# A nanobody against a bacterial RNA 2',3'-cyclic phosphodiesterase

## The starting interface

The starting design was a nanobody that laid its CDR3 loop across the strands of an RNA 2',3'-cyclic phosphodiesterase from a Bacillota bacterium. No binder here was made or tested; all structures and binding effects were computed.

Target sequence: MMRLKMIRAFLALELPAPIQRNLRLLQEEFSFLAREIKWVEEANLHVTLHFLGSIPAGEVERVCACAAGVAREMGPFTVEIGGLGVFPPHGKTRVFWAGIGRGKEELRKLYTNLGTSLARAGFALESRPYTPHVTLGRFRQPPVAAARLQSAIKQREEATFGSFTAREIALFESILTPGGPIYRVLQQCQLGK

Starting binder: QVQLVEYGGGSVQAGGYLRLSCVASGSVDRIYEMGWYRQAPGKERELVASITRDGSTNYADSVKGRFTISRDNAKNTVYLQMNSLKPEDTAVYYCAANKRYAPYMLYWGQGTQVTVSS

A model of the two together, with the target as the first chain:
Amino acid sequence: MMRLKMIRAFLALELPAPIQRNLRLLQEEFSFLAREIKWVEEANLHVTLHFLGSIPAGEVERVCACAAGVAREMGPFTVEIGGLGVFPPHGKTRVFWAGIGRGKEELRKLYTNLGTSLARAGFALESRPYTPHVTLGRFRQPPVAAARLQSAIKQREEATFGSFTAREIALFESILTPGGPIYRVLQQCQLGK
Amino acid sequence: QVQLVEYGGGSVQAGGYLRLSCVASGSVDRIYEMGWYRQAPGKERELVASITRDGSTNYADSVKGRFTISRDNAKNTVYLQMNSLKPEDTAVYYCAANKRYAPYMLYWGQGTQVTVSS
Repeated sequence: MMRLKMIRAFLALELPAPIQRNLRLLQEEFSFLAREIKWVEEANLHVTLHFLGSIPAGEVERVCACAAGVAREMGPFTVEIGGLGVFPPHGKTRVFWAGIGRGKEELRKLYTNLGTSLARAGFALESRPYTPHVTLGRFRQPPVAAARLQSAIKQREEATFGSFTAREIALFESILTPGGPIYRVLQQCQLGK
Repeated sequence: QVQLVEYGGGSVQAGGYLRLSCVASGSVDRIYEMGWYRQAPGKERELVASITRDGSTNYADSVKGRFTISRDNAKNTVYLQMNSLKPEDTAVYYCAANKRYAPYMLYWGQGTQVTVSS
């Protein structure tokens, strides 16, 4: 008797290891948040395009077909990682992030075109506005040293953490473990130009 | 704190033109991206055009070839030249601005009405 295998999946850009390392060093500078924040592990740092949630494993090829079609219409582009912030900008802080400079417009186009293609294929997607970023950590509770955090963010609003050429879109599986999520690349779709 | 003030909205017949401007004031030295969004009744707000301090531009497909965004960094002012206007361009147009790395527009104007009659 066969059972339908479900996977947790998302589409994203991978970050090169040197940029992931720069962001890890940055996370260490914010160790005063350790009680309130769960850090994204260095190897898991990425730029999300679409979170698909739980989907049947057999639908991986359909998701990849959507992504490949969209990817063929865009060439490689530069992505610049820099600056810091939180979501929401006011109120109960939930996410600590590094920003995107160059490449932000291309990411928005990818997001929109992927969303259209995936919706036509019948995938349910979140309707939140897309905000290109790299999540550094997620708060379990509000930061105790909130003023210190805001000052440190302001001091780094023009800081850069590296740039790279995005050449492909990756489909990831998210595997929950007791130690935290592990992300596995299921497929890569090359940007076409 | 940044304040954005839009000028130049109004009514025009189809095929006509308008020029919008938006002046930024306050803590403007860190503004990197400025642009225009629009919202028609019953529709969601959409990007029309944006421009970075370095001059890189982005346009919605619906306005390419008809609208031109430009920027005077010394005056902290962004302009939108709107040519060959169509009734479908009728909307409230909002100026928006952002810092280099922020994932969303941080600052918004109050909006100016553009009405294009058949």

Numbering runs sequentially along each chain, without an antibody scheme. In the binder's CDR3, Tyr101 lay over a glycine-rich stretch of target strands, Pro103 and Tyr104 sat by target Phe87, and Lys99 and Arg100 paired with target glutamates. Arg30 in CDR1 reached target Glu157, while Asn58 in CDR2 touched a target helix at Glu105. Each trial modified the best design so far, called the baseline.

## CDR3 along the target's strands

Trial 1 changed binder Arg100 to Pro and Tyr101 to Asp. Set against the baseline, its predicted binding was far inferior, and it could not be placed reliably. Arg100 had formed a salt bridge with target Glu80 and a backbone hydrogen bond with target Lys104. Tyr101 had hydrogen-bonded to the same glutamate and covered target Gly82, Gly83, Gly99 and Gly101. Glycines leave a strand's backbone exposed to a flat ring, which a short, charged aspartate probably could not replace.

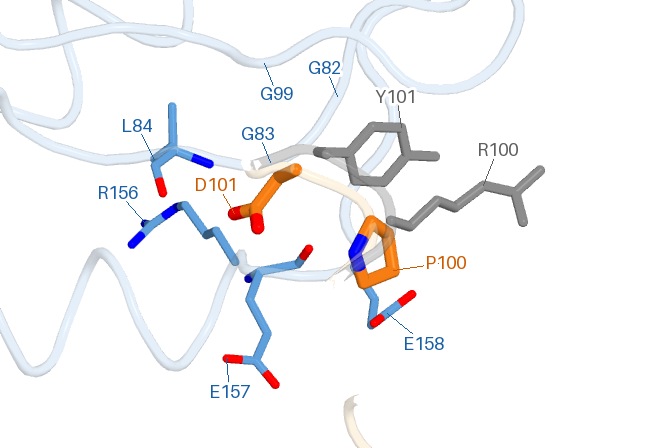
Arg100 to Pro and Tyr101 to Asp on the baseline's pose near target Gly82, Gly83 and Glu158, with old side chains gray, new ones orange and target residues blue. Dashes in these pictures mark polar contacts in a single prediction; the text follows the consensus of the predictions, so the two can differ.

Trial 2 changed binder Asp54 to Glu in CDR2 and Ala102 to Ser in CDR3. Computed affinity turned out higher, and this became the baseline. Position 54 had no lasting target contact either way, and Ser102 kept alanine's backbone hydrogen bond to target Lys104. Binder Pro103 newly touched target Pro132, but the contacts offered no clear explanation.

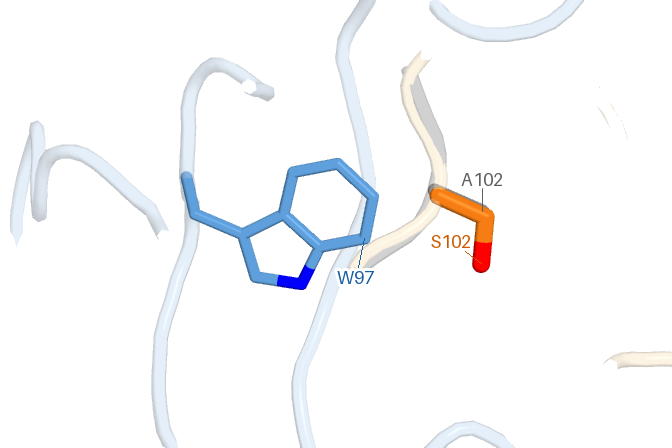
Ala102 to Ser beside target Trp97.

Trial 3 changed Asn98 to Trp and Lys99 to Glu in the binder's CDR3. The variant was predicted to be a much poorer binder, with no dependable placement. Asn98 had only grazed target Lys104, whereas Lys99 had formed a salt bridge with target Glu157. Reversing that charge plausibly introduced repulsion, although the bulky tryptophan may also have interfered.

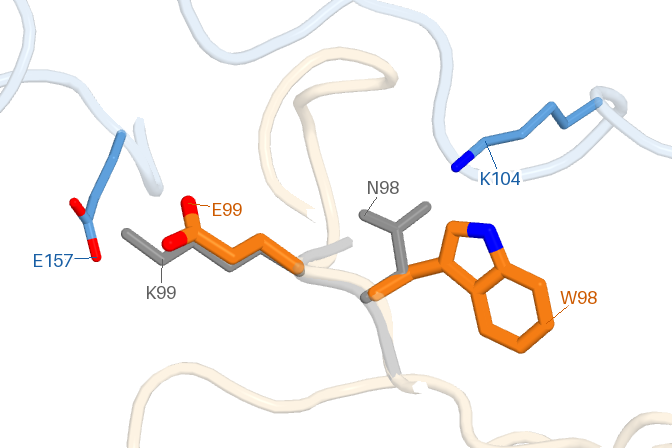
Asn98 to Trp and Lys99 to Glu on the baseline's pose, with target Lys104 and Glu157.

Trial 4 changed binder Tyr101 and Tyr104 to Phe. The target was expected to find it an essentially unchanged partner, and the baseline stayed. Phe101 lost the hydrogen bond to target Glu80 but still covered the glycines, adding target Ile81 and Thr160. Phe104 kept target Pro89 while releasing Phe87 and Thr131. Both hydroxyls therefore appeared dispensable while the rings remained.

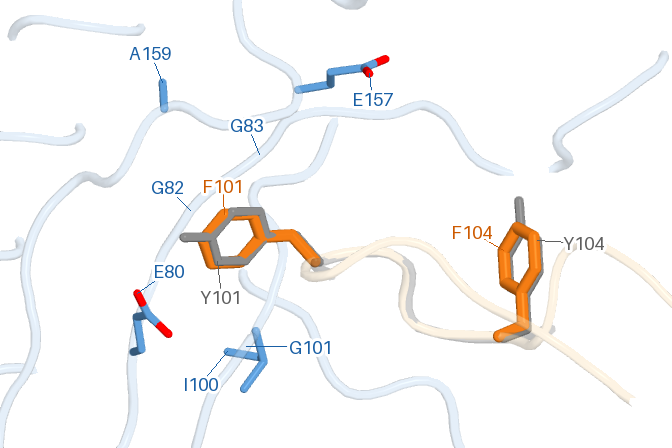
Tyr101 and Tyr104 to Phe, with target Glu80, Gly82, Gly83 and Gly101.

Trial 5 changed binder Arg100 and Tyr101 to Thr. The modelled association deteriorated sharply, leaving the binder's position uncertain. Threonine has neither the charge to pair with target Glu80 nor a broad face to cover the glycines, and either loss could have mattered.

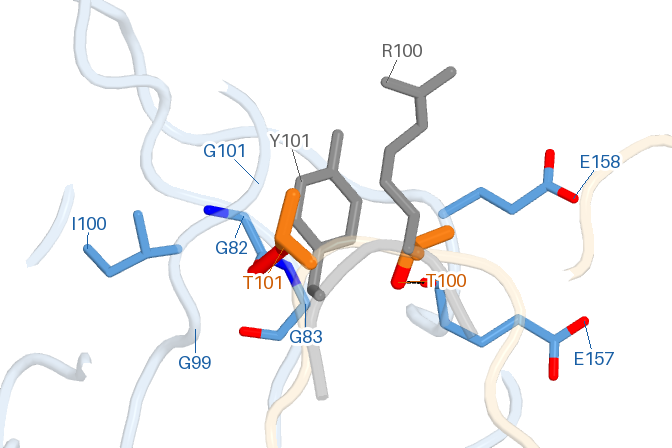
Arg100 and Tyr101 to Thr near target Gly82, Gly83 and Gly99.

Trial 6 changed binder Tyr101 to Ser and Pro103 to Tyr. It was predicted to bind far worse, and no trustworthy arrangement emerged. Pro103 had nestled among target Phe87, Trp97, Thr131 and Pro132, with a backbone hydrogen bond to target Arg108. Tyrosine may have crowded this pocket, but losing the ring at 101 could have sufficed.

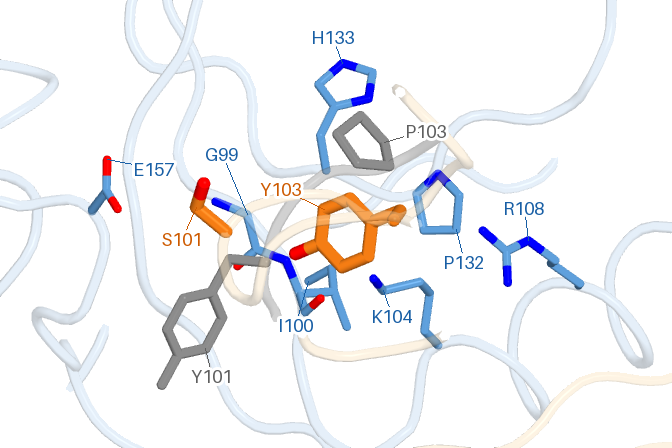
Tyr101 to Ser and Pro103 to Tyr on the baseline's pose, with target Gly99, Arg108 and Pro132.

Trial 7 changed binder Lys99 to Asp and Pro103 to Leu. Predicted binding was far inferior to the baseline's, again without a reliable placement. As in trial 3, an acid replaced the lysine that had paired with target Glu157, suggesting repulsion. Leucine's own effect on the pocket could not be separated out.

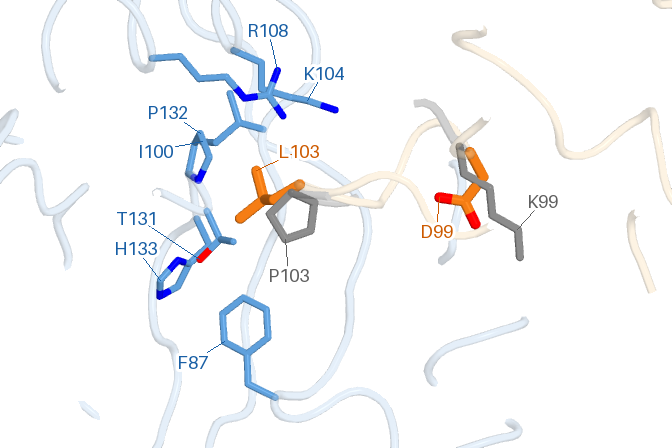
Lys99 to Asp and Pro103 to Leu on the baseline's pose, with target Phe87, Thr131 and Pro132.

## The CDR3 tip and the surface around target Phe87

Trial 8 changed binder Ser102 to Thr and Tyr104 to Arg. Computed affinity came out lower. Thr102 preserved the backbone bond to target Lys104, but Arg104 made no stable contact where tyrosine had rested against target Phe87, Pro89 and Thr131. That largely nonpolar patch probably suited a ring better than a charge. New polar links from binder Glu33, Ser50 and Ser56 to the target helix did not compensate.

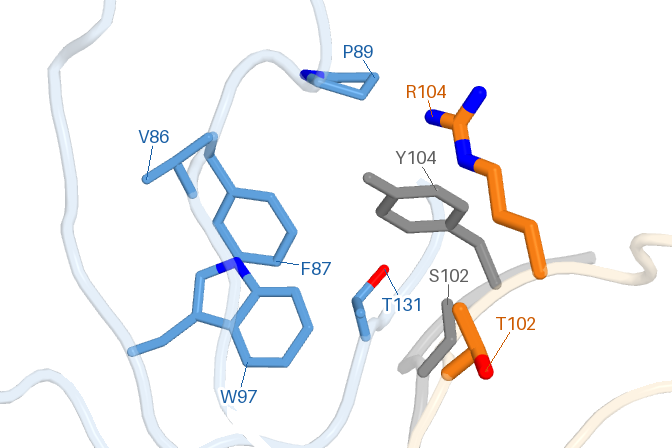
Ser102 to Thr and Tyr104 to Arg near target Phe87, Pro89 and Trp97.

Trial 9 changed binder Tyr101 to Glu and Ser102 to Val. The predicted result was a far inferior binder whose position was unresolved. Valine could in principle have kept the backbone bond at 102. The likelier problem was trading the ring for a negative charge near target Glu80 and Glu158.

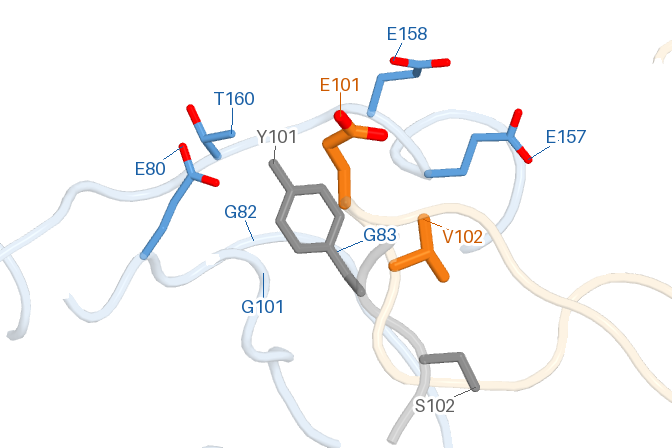
Tyr101 to Glu and Ser102 to Val near target Glu80, Gly82 and Glu158.

Trial 10 changed binder Arg100 to Val and Ser102 to Lys. It was expected to make a much looser partner, and no convincing complex formed. Although Tyr101 remained, valine could not pair with target Glu80, and a long, charged lysine may have fitted poorly where small residues had sat.

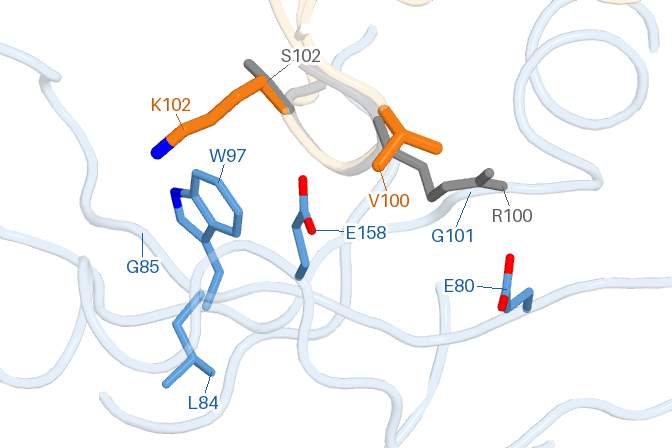
Arg100 to Val and Ser102 to Lys near target Glu80, Gly85 and Trp97.

Trial 11 changed binder Arg30 to Tyr in CDR1 and Tyr104 to Asp. The modelled association weakened greatly. Tyr30 still touched target Glu158 but lacked arginine's salt bridge to target Glu157. Asp104 left the nonpolar patch, and binder Pro103 lost target Phe87 and Pro132. Both charge pairing and nonpolar contact had diminished, so neither substitution could be singled out.

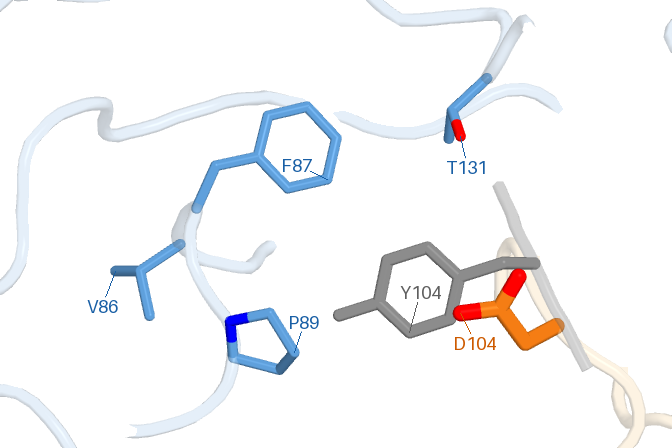
Tyr104 to Asp beside target Phe87, Pro89 and Thr131.

Trial 12 changed binder Pro103 to Ser and Tyr104 to Gln. It was predicted to bind much worse. Of proline's partners, Ser103 retained only target Trp97, while Gln104 merely brushed target Pro89. These polar side chains probably buried too little of the surface, despite new contacts from binder Tyr32 and Ser50.

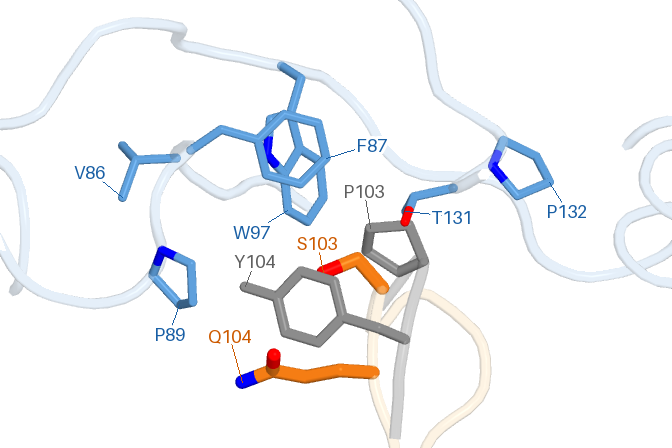
Pro103 to Ser and Tyr104 to Gln near target Phe87, Pro89 and Trp97.

## CDR2 on the helix and CDR3 beside target Trp97

Trial 13 changed binder Asn58 to Phe and Pro103 to Leu. Predicted binding was far superior, and the variant became the baseline. Phe58 gave up asparagine's hydrogen bond to target Glu105 but lay against Glu105, Arg108 and Lys109 of the helix, whose side-chain carbons can support a ring. Leu103 kept target Trp97 and Thr131 and reached His133, releasing Phe87, Pro132 and the backbone bond to Arg108. Binder Leu47 also met target Arg108, and binder Glu33 paired with target Lys104.

Broader nonpolar contact plausibly helped, though neither substitution was isolated. Leucine's presence here also pointed to Asp99 as the likelier problem in trial 7.

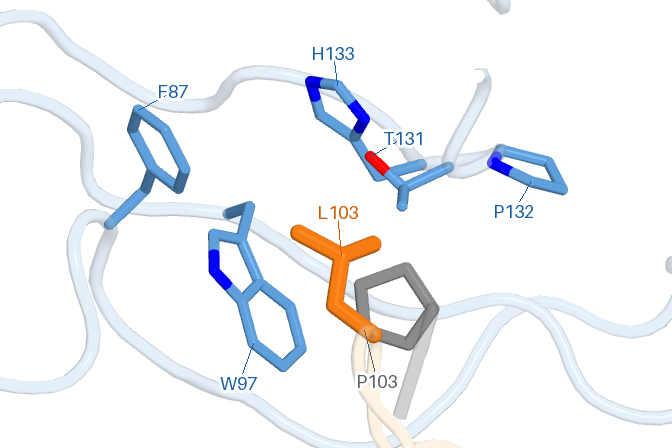
Pro103 to Leu among target Trp97, Thr131 and His133.

Trial 14 changed binder Thr52 to Asn in CDR2 and Tyr104 to Trp. Computed affinity rose, and both substitutions entered the baseline. Asn52 hydrogen-bonded to target Glu105, which threonine had simply touched. Trp104 met target Phe87 and Pro89 as tyrosine had, but with a larger ring. Either could have contributed, even as binder Arg100 lost its backbone bond to target Lys104.

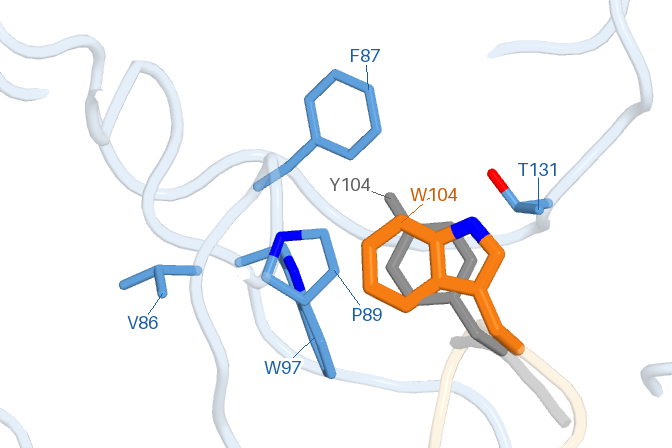
Tyr104 to Trp beside target Phe87 and Pro89.

Trial 15 changed binder Phe58 to Glu and Leu103 to Phe. The variant was predicted to be a much weaker binder. Phe103 had the same partners as leucine. Glu58 gained a salt bridge to target Arg108 but lost target Glu105 and Lys109, while binder Leu47 and Ser50 lost their helix contacts. The charge pair apparently could not replace that broader fit.

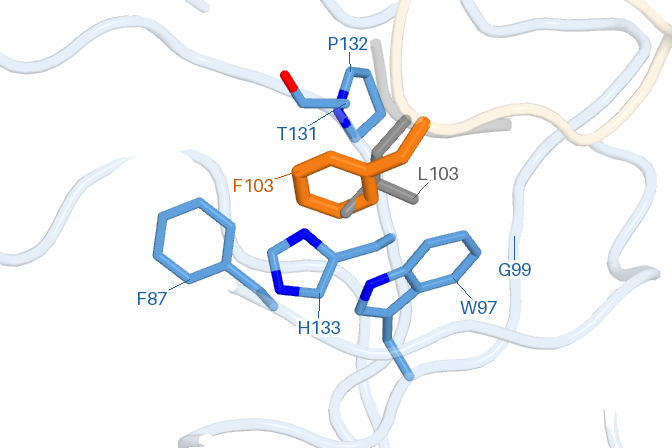
Leu103 to Phe among target Trp97, Thr131 and His133.

Trial 16 changed binder Tyr101 to Thr and Leu103 to Phe. The target was expected to find it a far looser partner. Thr101 reached only target Gly82 and Ile100, losing the hydrogen bond to Glu80 and most of the glycine surface. Phe103 again kept leucine's partners, making the missing ring the more evident cause, although a cost from phenylalanine remained possible.

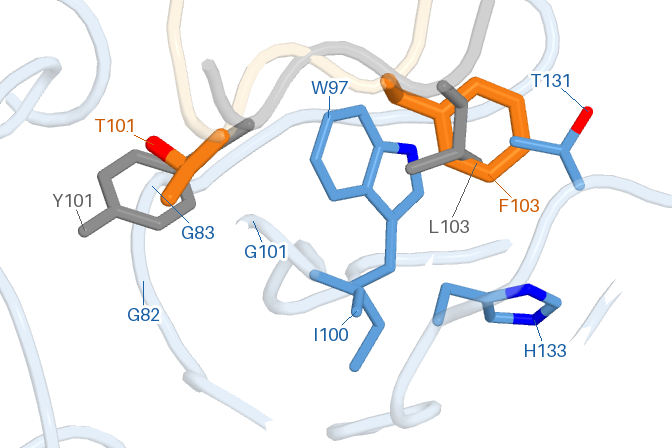
Tyr101 to Thr and Leu103 to Phe near target Gly82, Ile100 and Trp97.

Trial 17 changed binder Ser56 to Glu and Phe58 to Thr, both in CDR2. The modelled association deteriorated severely, with no secure placement. Ser56 had hydrogen-bonded to target Glu106, which a glutamate would probably repel, and threonine offered less surface to the helix than phenylalanine.

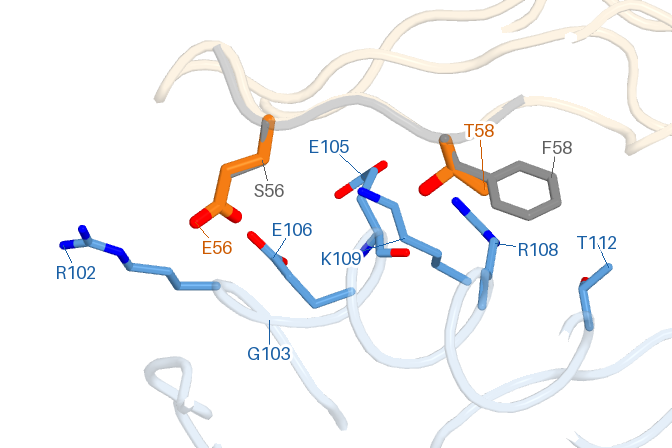
Ser56 to Glu and Phe58 to Thr on the baseline's pose, with target Glu105, Glu106, Arg108 and Lys109.

## The complex as a whole

The best design came from trial 14, with a confidently modelled interface and far better predicted binding than the start. It carried Thr52 to Asn, Asp54 to Glu, Asn58 to Phe, Ala102 to Ser, Pro103 to Leu and Tyr104 to Trp.

Final binder: QVQLVEYGGGSVQAGGYLRLSCVASGSVDRIYEMGWYRQAPGKERELVASINREGSTFYADSVKGRFTISRDNAKNTVYLQMNSLKPEDTAVYYCAANKRYSLWMLYWGQGTQVTVSS

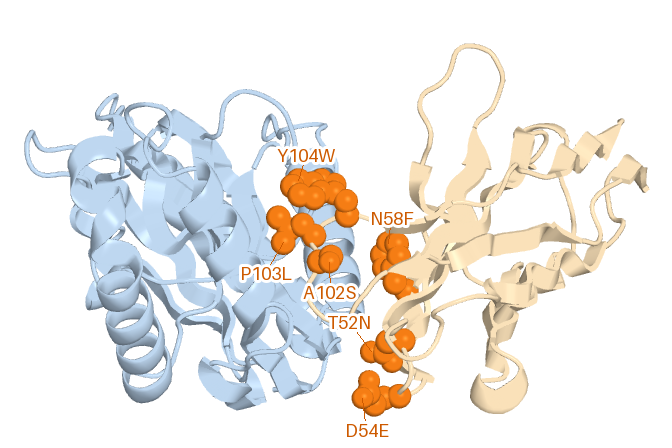
The final complex, with the target pale blue, the binder pale orange and side chains differing from the start as orange spheres.

## What the target wants

The predictions favored aromatic rings at three binder positions: Tyr or Phe at 101 over the target's glycines, Phe at 58 against its helix, and a ring such as Trp at 104 beside its Phe87 and Pro89. They also favored Leu at 103 against target Trp97 and a small residue at 102. Around these, the preferred design kept positive charges at 30, 99 and 100 facing target Glu157, Glu158 and Glu80, and neutral hydrogen-bonding groups at 50, 52 and 56 facing target Glu105 and Glu106.

Because substitutions came in pairs, these preferences remained inferences. The predictions argued most consistently against acids facing the target's glutamates, and against replacing an interface ring with a small polar or charged side chain.